# Mutations in a nanobody designed against the chaperone NapD

The target was the chaperone NapD from Alphaproteobacteria.

Target sequence: MARELHISSLVVHARPEAADAIRPAMARLPGIEIHGEANGKFVLTLETESEQTIVDHLNTISLLDGVLAATLVFHHVEELTEAE

Starting nanobody, numbered sequentially along the chain: DVQLVESGGGLVQAGGSLRLSCAASGFTVSDYWMYWGRQAPGKGREWVSGILRAGASIAYASSVKGRFTISRDNAKNTLYLQMNNLKPEDTALYYCAKPRRRSGTNLMDPGDFYWGQGTQVTVSS

In silico complex, binder last:
């Protein structure tokens, strides 16, 4: 009923040699921002109004060559008001 | 008054299947993201799968992908985990979990959840 904003944090663990290919692939997913990277581990946020986007992006990231795991570690939902 | 009661565990041979149930009371399961986790002997807890309010699912462990399916029956207020092609490394105590709040859940903090007591799954080789 009410519109919602979903803000999630993801941790992606990848083989370090694949990082240069994986980084741009993740960065172009709608709502994804990369906030940190070291030794093949990435910290991302995802902002979306759709729960389904969270699932779709996790699946897409998990299938990238060199990705060992993509894990949802934080989830916040906020009800949006009309004046936003 | 939140209660989660897991059942359906047991001893099964490798390659077998089990369906776990999590009977919930004190809240409506479809109002929350709900999760299954597990803890193997001598290891920390890990998330297995989650189900969103609209029914879409999240697979966490790559080792269970394609083998385990989370689902729920809203009329019975019950969460399920269908486990197929079981392997000895799936041996663990399995828990369902409900976030304490709708907003602001840290999945790395066990204190942000209500947990069931768990149901033991043992897979023999």
């Amino acid at each position: 009923m009410a519109r919602e904003l979903h803000i999630s944090s993801l941790v992606v663990h990848a083989r370090p040699e694949a990082a240069d290919a994986i980084r741009p692939a993740m960065a172009r997913l709608p709502g994804i921002e990369i906030h940190g990277e070291a030794n093949g581990k990435f910290v991302l946020t995802l902002e979306t109004e759709s729960e389904q986007t969270i699932v779709d992006h996790l699946n897409t990231i998990s299938l990238l060559d060199g990705v060992l795991a993509a894990t949802l570690v934080f989830h916040h939902v906020e009800e949006l008001t009309e004046a936003e | 008054d939140v209660q989660l009661v897991e059942s359906g565990g047991g001893l099964v041979q490798a390659g077998g299947s089990l369906r776990l149930s999590c009977a919930a009371s004190g809240f409506t399961v479809s109002d929350y993201w709900m999760y299954w986790g597990r803890q193997a002997p001598g290891k920390g807890r890990e998330w297995v799968s989650g189900i969103l309010r609209a029914g879409a699912s999240i697979a966490y462990a790559s080792s269970v992908k394609g083998r385990f399916t989370i689902s729920r029956d809203n009329a019975k207020n019950t969460l399920y985990l269908q486990m197929n092609n079981l392997k000895p490394e799936d041996t663990a105590l399995y828990y369902c979990a409900k976030p304490r709040r709708r907003s602001g859940t840290n999945l790395m903090d066990p204190g942000d959840f209500y947990w069931g007591q768990g149901t033991q799954v043992t897979v023999s080789s």

All structures and outcomes described here were computed predictions, not laboratory measurements.

## Step 1: p.Leu52Phe and p.Ala56Thr

The binder bearing p.Leu52Phe and p.Ala56Thr was predicted to engage the target far less tightly than the starting design. In the binder's CDR2, Leu52 had rested against target Glu51 and Val55, and Ala56 against Val55. The variant could not be placed reliably on NapD. The bulkier side chains may have crowded this helical surface, but their effects were not separated.

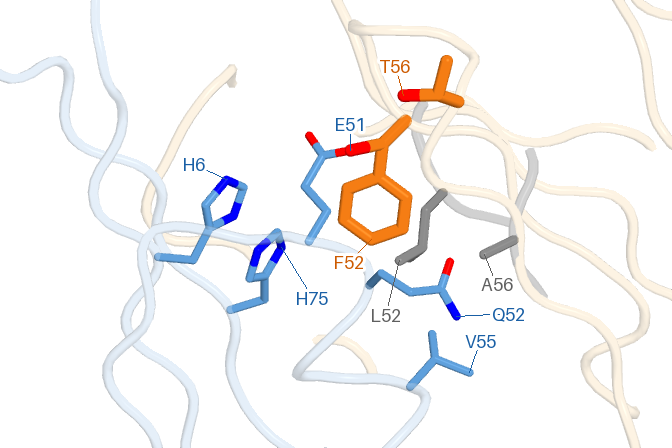
Binder mutations p.Leu52Phe and p.Ala56Thr, with old side chains in gray, new ones in orange and target residues, including Glu51 and Val55, in blue. The close-ups each come from a single predicted structure, whose polar contacts are dashed; the discussion ignores those that don't recur across predictions.

## Step 2: p.Leu52Asp

Computationally, the binder carrying p.Leu52Asp bound unfavorably compared with the starting design, which remained the current lead. No dependable binding geometry emerged. Aspartate probably suited the site poorly because it replaced a nonpolar contact with target Val55 and brought negative charge near target Glu51.

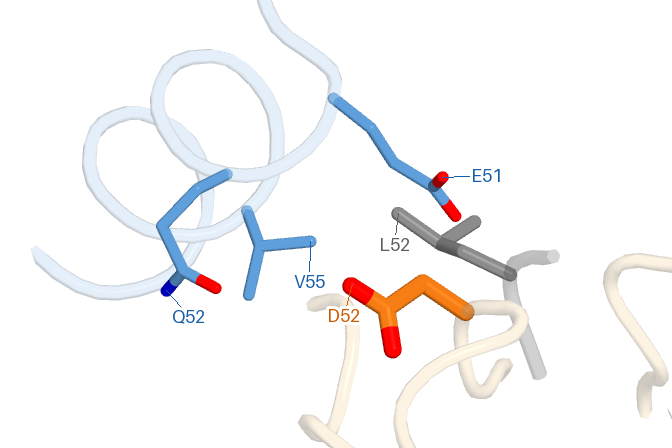
Mutation p.Leu52Asp with target Glu51, Gln52 and Val55.

## Step 3: p.Ala54Ser and p.Ala56Leu

Modelling of p.Ala54Ser with p.Ala56Leu indicated improved binding, and this variant became the current lead. In CDR2, Ser54 kept the backbone hydrogen bond to target Glu51 and added one from its hydroxyl, while Leu56 reached target Gln52 as well as Val55. Elsewhere, binder Ser103 gained hydrogen bonds to target His76 and the Val77 backbone, and binder Leu52 lost contact with Val55. The extra polar bonding, the broader packing or both could have contributed.

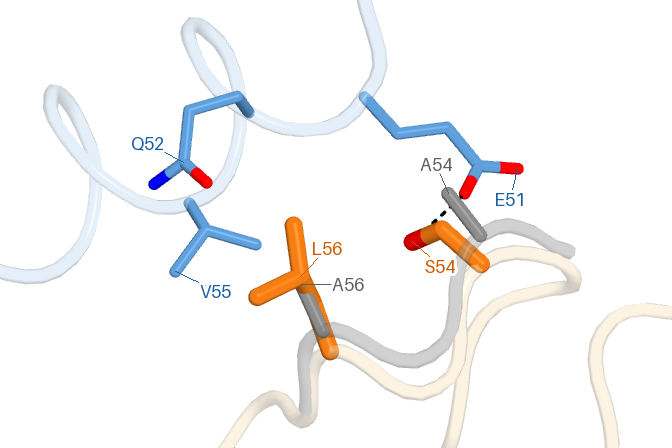
Mutations p.Ala54Ser and p.Ala56Leu with target Glu51, Gln52 and Val55.

## Step 4: p.Trp33His and p.Met108Phe

The variant with p.Trp33His and p.Met108Phe lost much of its predicted affinity relative to the current lead. Trp33 in CDR1 had hydrogen-bonded to target Glu51 and lain against Glu51, Ile54, Leu72 and His75, spanning helix and strand. Met108 in CDR3 had contacted target Val73. The variant had no well-defined placement. Histidine may have been too small to replace the indole ring, although a cost from phenylalanine could not be excluded.

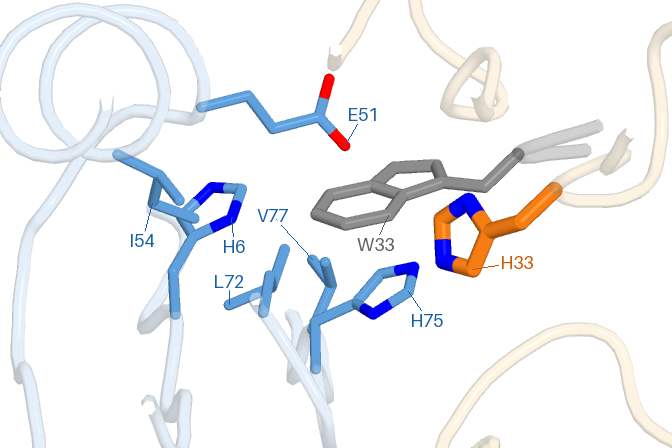
Mutation p.Trp33His with target residues including Glu51, Ile54, Leu72 and His75.

## Step 5: p.Asn106Val

The binder bearing p.Asn106Val was predicted to engage NapD far less tightly than the current lead. Asn106 in CDR3 had only grazed target Val73 and Phe74, so its contacts did not explain why the variant lacked a reliable bound structure. One possibility was that asparagine supported a loop shape that β-branched valine disfavored.

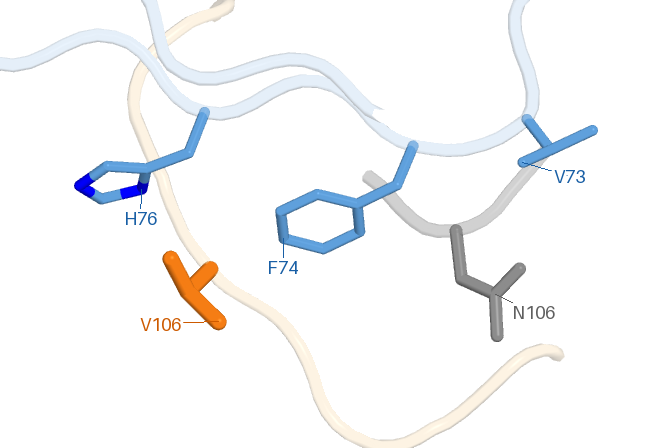
Mutation p.Asn106Val, superimposed on the earlier design's pose, with target Val73, Phe74 and His76.

## Step 6: p.Leu52Asn and p.Thr105Val

Computationally, the binder carrying p.Leu52Asn and p.Thr105Val bound very unfavorably compared with the current lead. Binder Leu52 had leaned on target Glu51, and Thr105 in CDR3 had shared a main-chain hydrogen bond with target His75. The mutations made the first position polar and removed a hydroxyl from the second. The resulting complex was too uncertain to interpret, and neither mutation could be singled out.

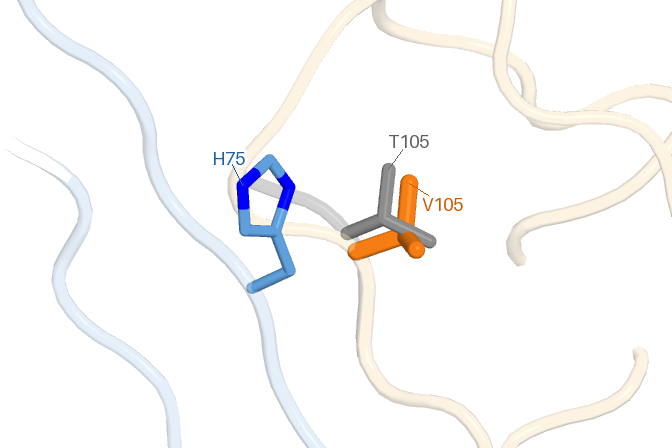
Mutation p.Thr105Val, superimposed on the earlier design's pose, with target His75.

## Step 7: p.Leu52His

Modelling of p.Leu52His indicated severely impaired binding relative to the current lead. The leucine beside target Glu51 became a polar ring, and the binder's position could no longer be established. Together with the phenylalanine, aspartate and asparagine variants, this suggested that the site preferred a medium-sized aliphatic side chain.

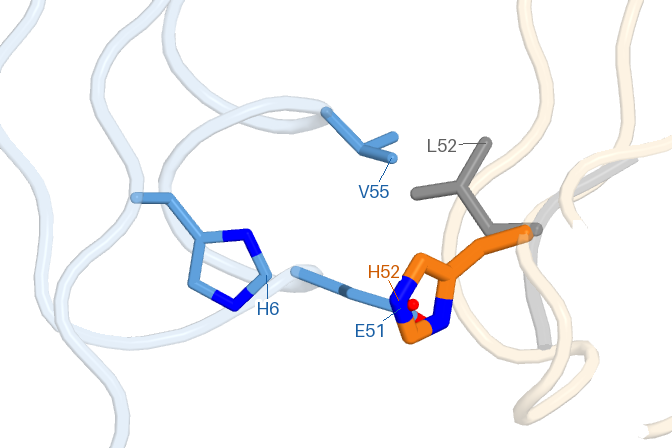
Mutation p.Leu52His, superimposed on the earlier design's pose, with target His6, Glu51 and Val55.

## Step 8: p.Leu107Gly

The p.Leu107Gly variant fell far below the current lead in predicted affinity. Leu107 in CDR3 had covered target Leu72, Val73 and Phe74 while forming a main-chain hydrogen bond with Val73. With glycine, no trustworthy complex was obtained. Glycine can make the same backbone bond, so lost hydrophobic packing or added flexibility was the likelier cause.

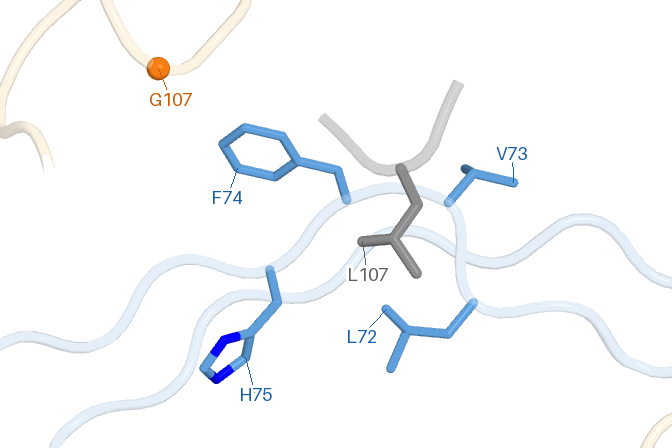
Mutation p.Leu107Gly, superimposed on the earlier design's pose, with target Leu72 to His75.

## Step 9: p.Leu56Ile

The binder bearing p.Leu56Ile was expected to engage the target less tightly than the current lead. Isoleucine still touched target Gln52 and Val55. However, binder Ser103 lost its hydrogen bonds to target His76 and Val77, and binder Gly104 lost a main-chain bond to target His75. Branching closer to the backbone may have shifted how the binder sat on the helix, with effects reaching CDR3.

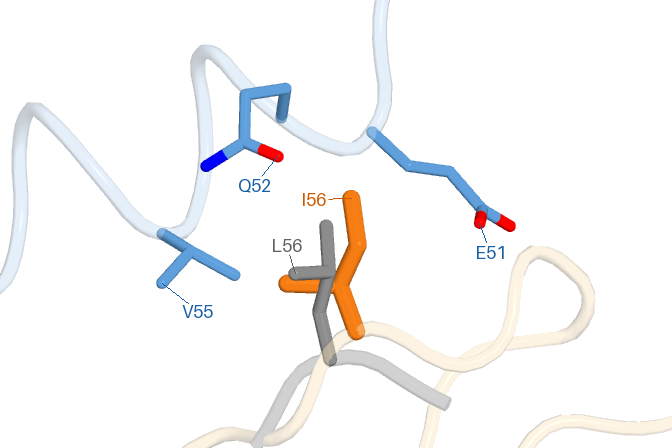
Mutation p.Leu56Ile with target Glu51, Gln52 and Val55.

## Step 10: p.Arg53Lys

Computationally, the binder carrying p.Arg53Lys bound much less favorably than the current lead. Arg53 in CDR2 had formed salt bridges with target Glu4 and Glu51, plus a backbone hydrogen bond to Glu51. Lysine preserved the charge but gave no reliable binding mode. Charge alone thus appeared insufficient, perhaps because arginine's broad guanidinium group was better shaped to span both carboxylates.

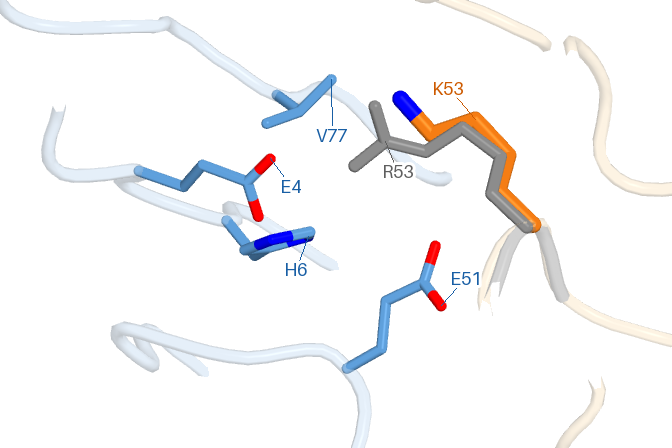
Mutation p.Arg53Lys with target Glu4, His6, Glu51 and Val77.

## Step 11: p.Arg101Ser

Modelling of p.Arg101Ser indicated improved binding, and the mutation was carried into the current lead. Neither residue at this CDR3 position made persistent contact with NapD. Neighboring Arg102 gained packing and a main-chain hydrogen bond with target Val77. Meanwhile, binder Ser103 lost its bonds to target His76 and Val77, and binder Gly104 its bond to target His75. The benefit was presumably indirect, arising from a rearranged loop.

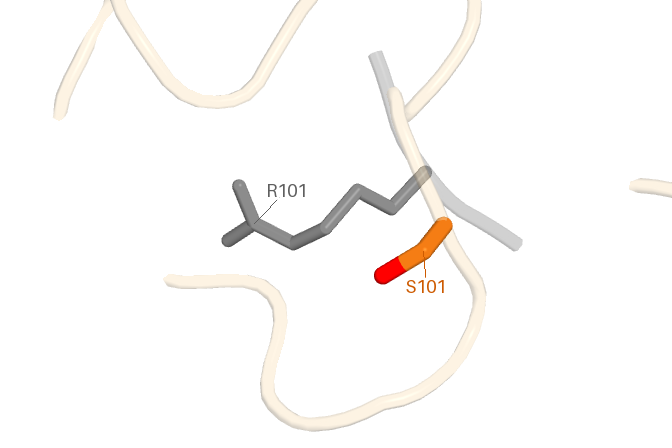
Mutation p.Arg101Ser, with no target residue near enough to be drawn.

## Step 12: p.Arg53Ser and p.Thr105Val

The variant with p.Arg53Ser and p.Thr105Val lost predicted affinity relative to the current lead. Binder Ser53 kept the backbone bond to target Glu51, but the salt bridges to Glu4 and Glu51 disappeared. Binder Val105 retained the main-chain bond with target His75. Binder Ser103 took over bonding to target His76 and Val77 from its neighbors, and binder Leu56 reached Glu51. The missing salt bridges were the most plausible cost, although the mutations were not tested separately.

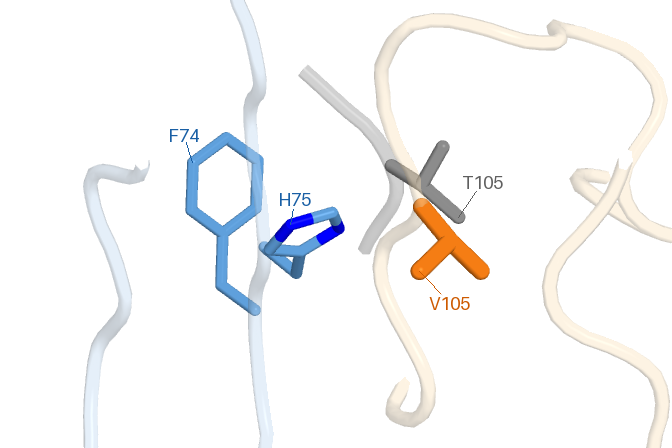
Mutation p.Thr105Val with target Phe74 and His75.

## Step 13: p.Arg53His and p.Leu107Ser

The binder bearing p.Arg53His and p.Leu107Ser was predicted to engage NapD far less tightly than the current lead. Its orientation on the target was unresolved. Histidine, shorter and mostly neutral, was unlikely to reproduce the salt bridges to target Glu4 and Glu51, and serine offered little nonpolar surface to target Leu72, Val73 and Phe74. Either change could have been responsible.

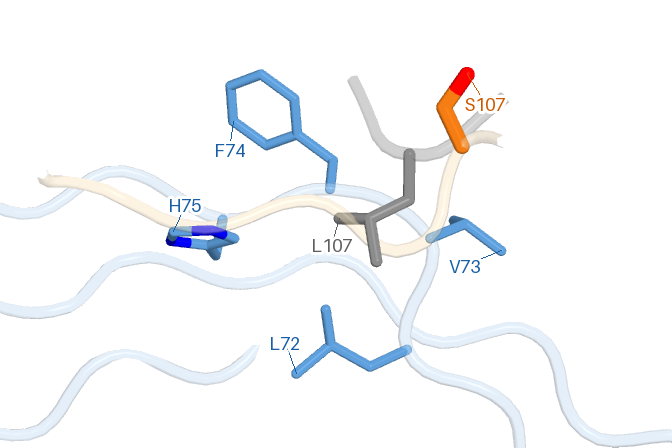
Mutation p.Leu107Ser, superimposed on the earlier design's pose, with target Leu72 to His75.

## Step 14: p.Arg102Gly

Computationally, the binder carrying p.Arg102Gly bound comparably to the current lead, and the mutation was not retained. Arg102 in CDR3 had made a salt bridge with target Glu4, along with packing and a main-chain bond at target Val77, whereas glycine only brushed Val77. The backbone of binder Ser103 picked up bonds to Val77 and, in place of binder Gly104, to target His76. This may have compensated, and the salt bridge appeared dispensable.

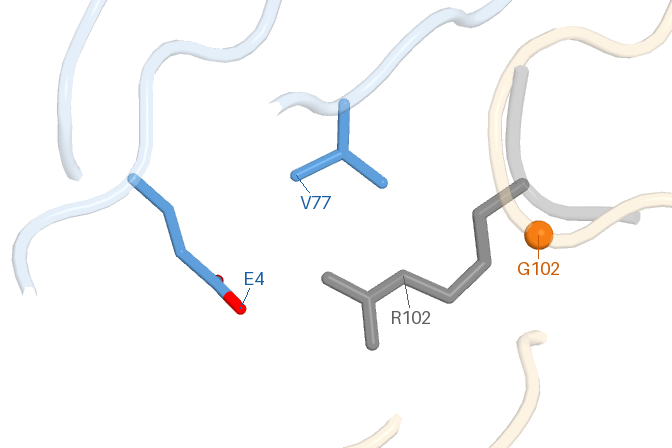
Mutation p.Arg102Gly with target Glu4 and Val77.

## Step 15: p.Arg53Glu and p.Leu107Tyr

Modelling of p.Arg53Glu with p.Leu107Tyr indicated greatly impaired binding relative to the current lead. No dependable complex was found. Glutamate would be expected to repel target Glu4 and Glu51, the former partners of arginine, and tyrosine may have fitted poorly where leucine had met target Leu72, Val73 and Phe74. Their separate contributions remained unknown.

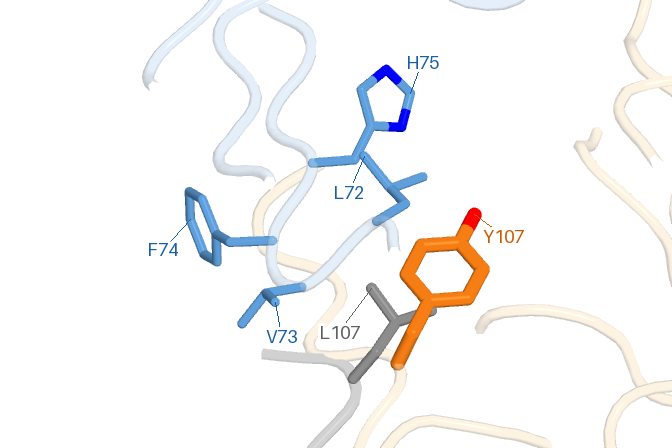
Mutation p.Leu107Tyr with target Leu72, Val73, Phe74 and His75.

## Step 16: p.Trp33Gln

The p.Trp33Gln variant showed a large loss of predicted affinity against the current lead. Glutamine touched and hydrogen-bonded to target His75 but gave up tryptophan's contacts with Glu51, Ile54 and Leu72. Among other shifts, binder Tyr60 traded its hydrogen bond to the Leu72 backbone for packing, and binder Arg102 released target Val77. This single mutation suggested that a broad aromatic surface was important between the target's helix and strand.

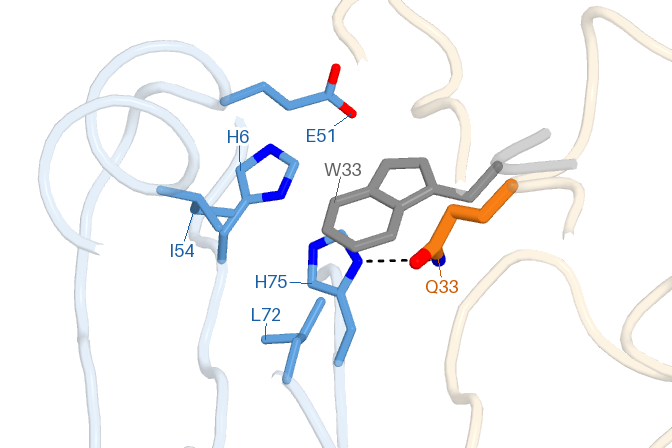
Mutation p.Trp33Gln with target residues including Glu51, Ile54, Leu72 and His75.

## Step 17: p.Gly104Ser

The binder bearing p.Gly104Ser was predicted to engage the target more tightly than the current lead, and replaced it. Gly104 in CDR3 had bonded to target His76 through its backbone, whereas serine used its side chain. The backbone of binder Ser103 gained bonds to target His76 and Val77 as binder Arg102 left Val77. The hydroxyl probably suited the polar imidazole of His76, and replacing glycine may also have steadied the loop.

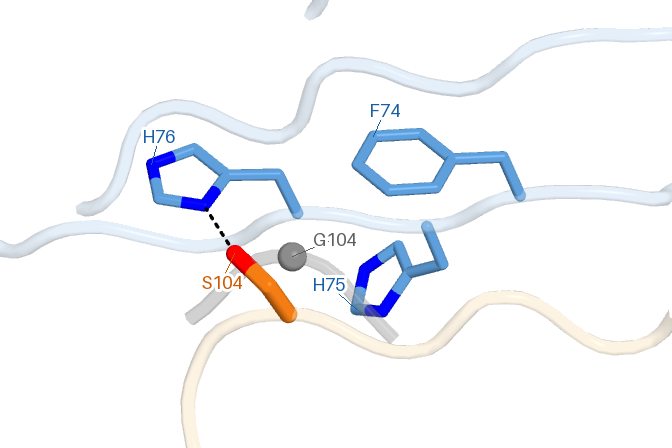
Mutation p.Gly104Ser with target Phe74, His75 and His76.

## Step 18: p.Leu56Gly and p.Ser104Gly

Computationally, the binder carrying p.Leu56Gly and p.Ser104Gly bound far less favorably than the current lead. Binder Leu56 had lain across target Glu51, Gln52 and Val55. Glycine made no lasting contact there, although binder Leu52 regained Val55. Position 104 reverted to a backbone bond with target His76, and binder Ser103 lost its bonds to target His76 and Val77. Reversing the previous step likely explained some of the loss, and reduced helix packing may have added to it.

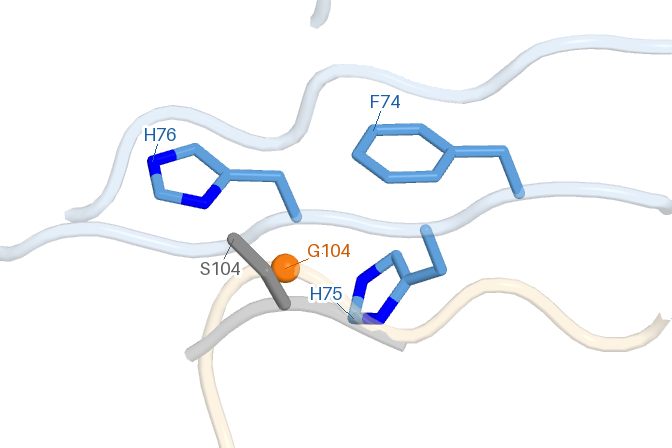
Mutation p.Ser104Gly with target Phe74, His75 and His76.

## Step 19: p.Arg53Ser and p.Leu56Gly

Modelling of p.Arg53Ser with p.Leu56Gly indicated impaired binding, so the current lead was kept. Binder Ser53 preserved the backbone bond to target Glu51 but neither salt bridge, and Gly56 only skimmed target Val55. Binder Ser54 gained packing against Glu51, apparently too little to compensate. The contacts did not explain why both Ser53 variants suffered less than the Lys53 variant, which was made from an earlier lead.

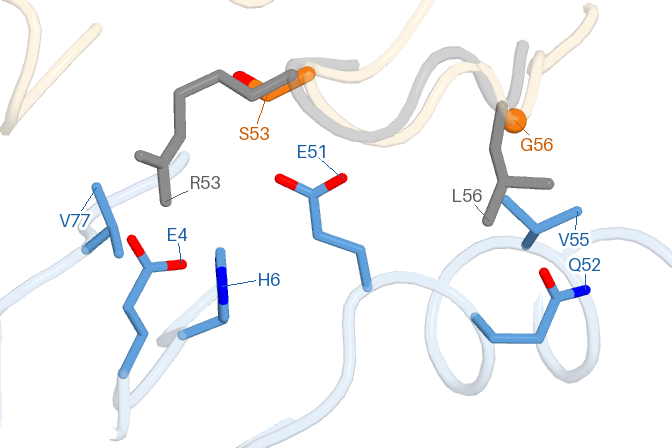
Mutations p.Arg53Ser and p.Leu56Gly with target residues including Glu4, Glu51, Gln52 and Val55.

## Final design: p.Ala54Ser, p.Ala56Leu, p.Arg101Ser and p.Gly104Ser

The variant from step 17 ranked highest in the series. It was predicted to bind far better than the starting design, and its interface was modelled with confidence.

Final sequence: DVQLVESGGGLVQAGGSLRLSCAASGFTVSDYWMYWGRQAPGKGREWVSGILRSGLSIAYASSVKGRFTISRDNAKNTLYLQMNNLKPEDTALYYCAKPRSRSSTNLMDPGDFYWGQGTQVTVSS

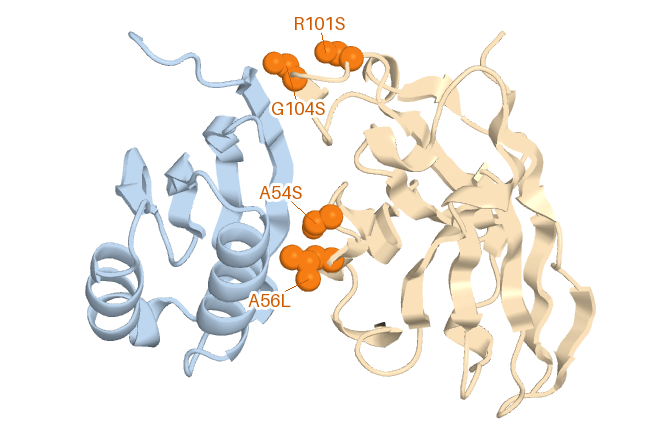
The whole final complex, with the target in pale blue, the binder in pale orange and side chains that differ from the start as orange spheres.

## What the predictions favored against NapD

Along the target helix, the predictions favored a binder that surrounded Glu51 with polar partners and covered the adjacent nonpolar surface. On the binder, this meant arginine at 53 to bridge target Glu4 and Glu51, and leucine at 52 and 56. Serine at 54 added a hydrogen bond, although its benefit was never isolated. Binder Ile58 contacted target Leu58 but was not varied.

Binder Trp33 linked this helix to the target strand running from Thr71 to Val77. There, the predictions favored leucine at binder position 107 for hydrophobic packing, serine at 104 for target His76, and main-chain hydrogen bonds from positions 103, 105 and 107. Framework Tyr60 and CDR3 Met108 completed the contact. Asparagine at 106 and serine at 101 were preferred to valine and arginine, respectively, possibly through loop shape, while the Arg102 side chain was dispensable.

The predictions argued against smaller polar residues at binder position 33, polar or aromatic residues at 52, isoleucine or glycine at 56, glycine at 107, and replacement of Arg53, even by lysine.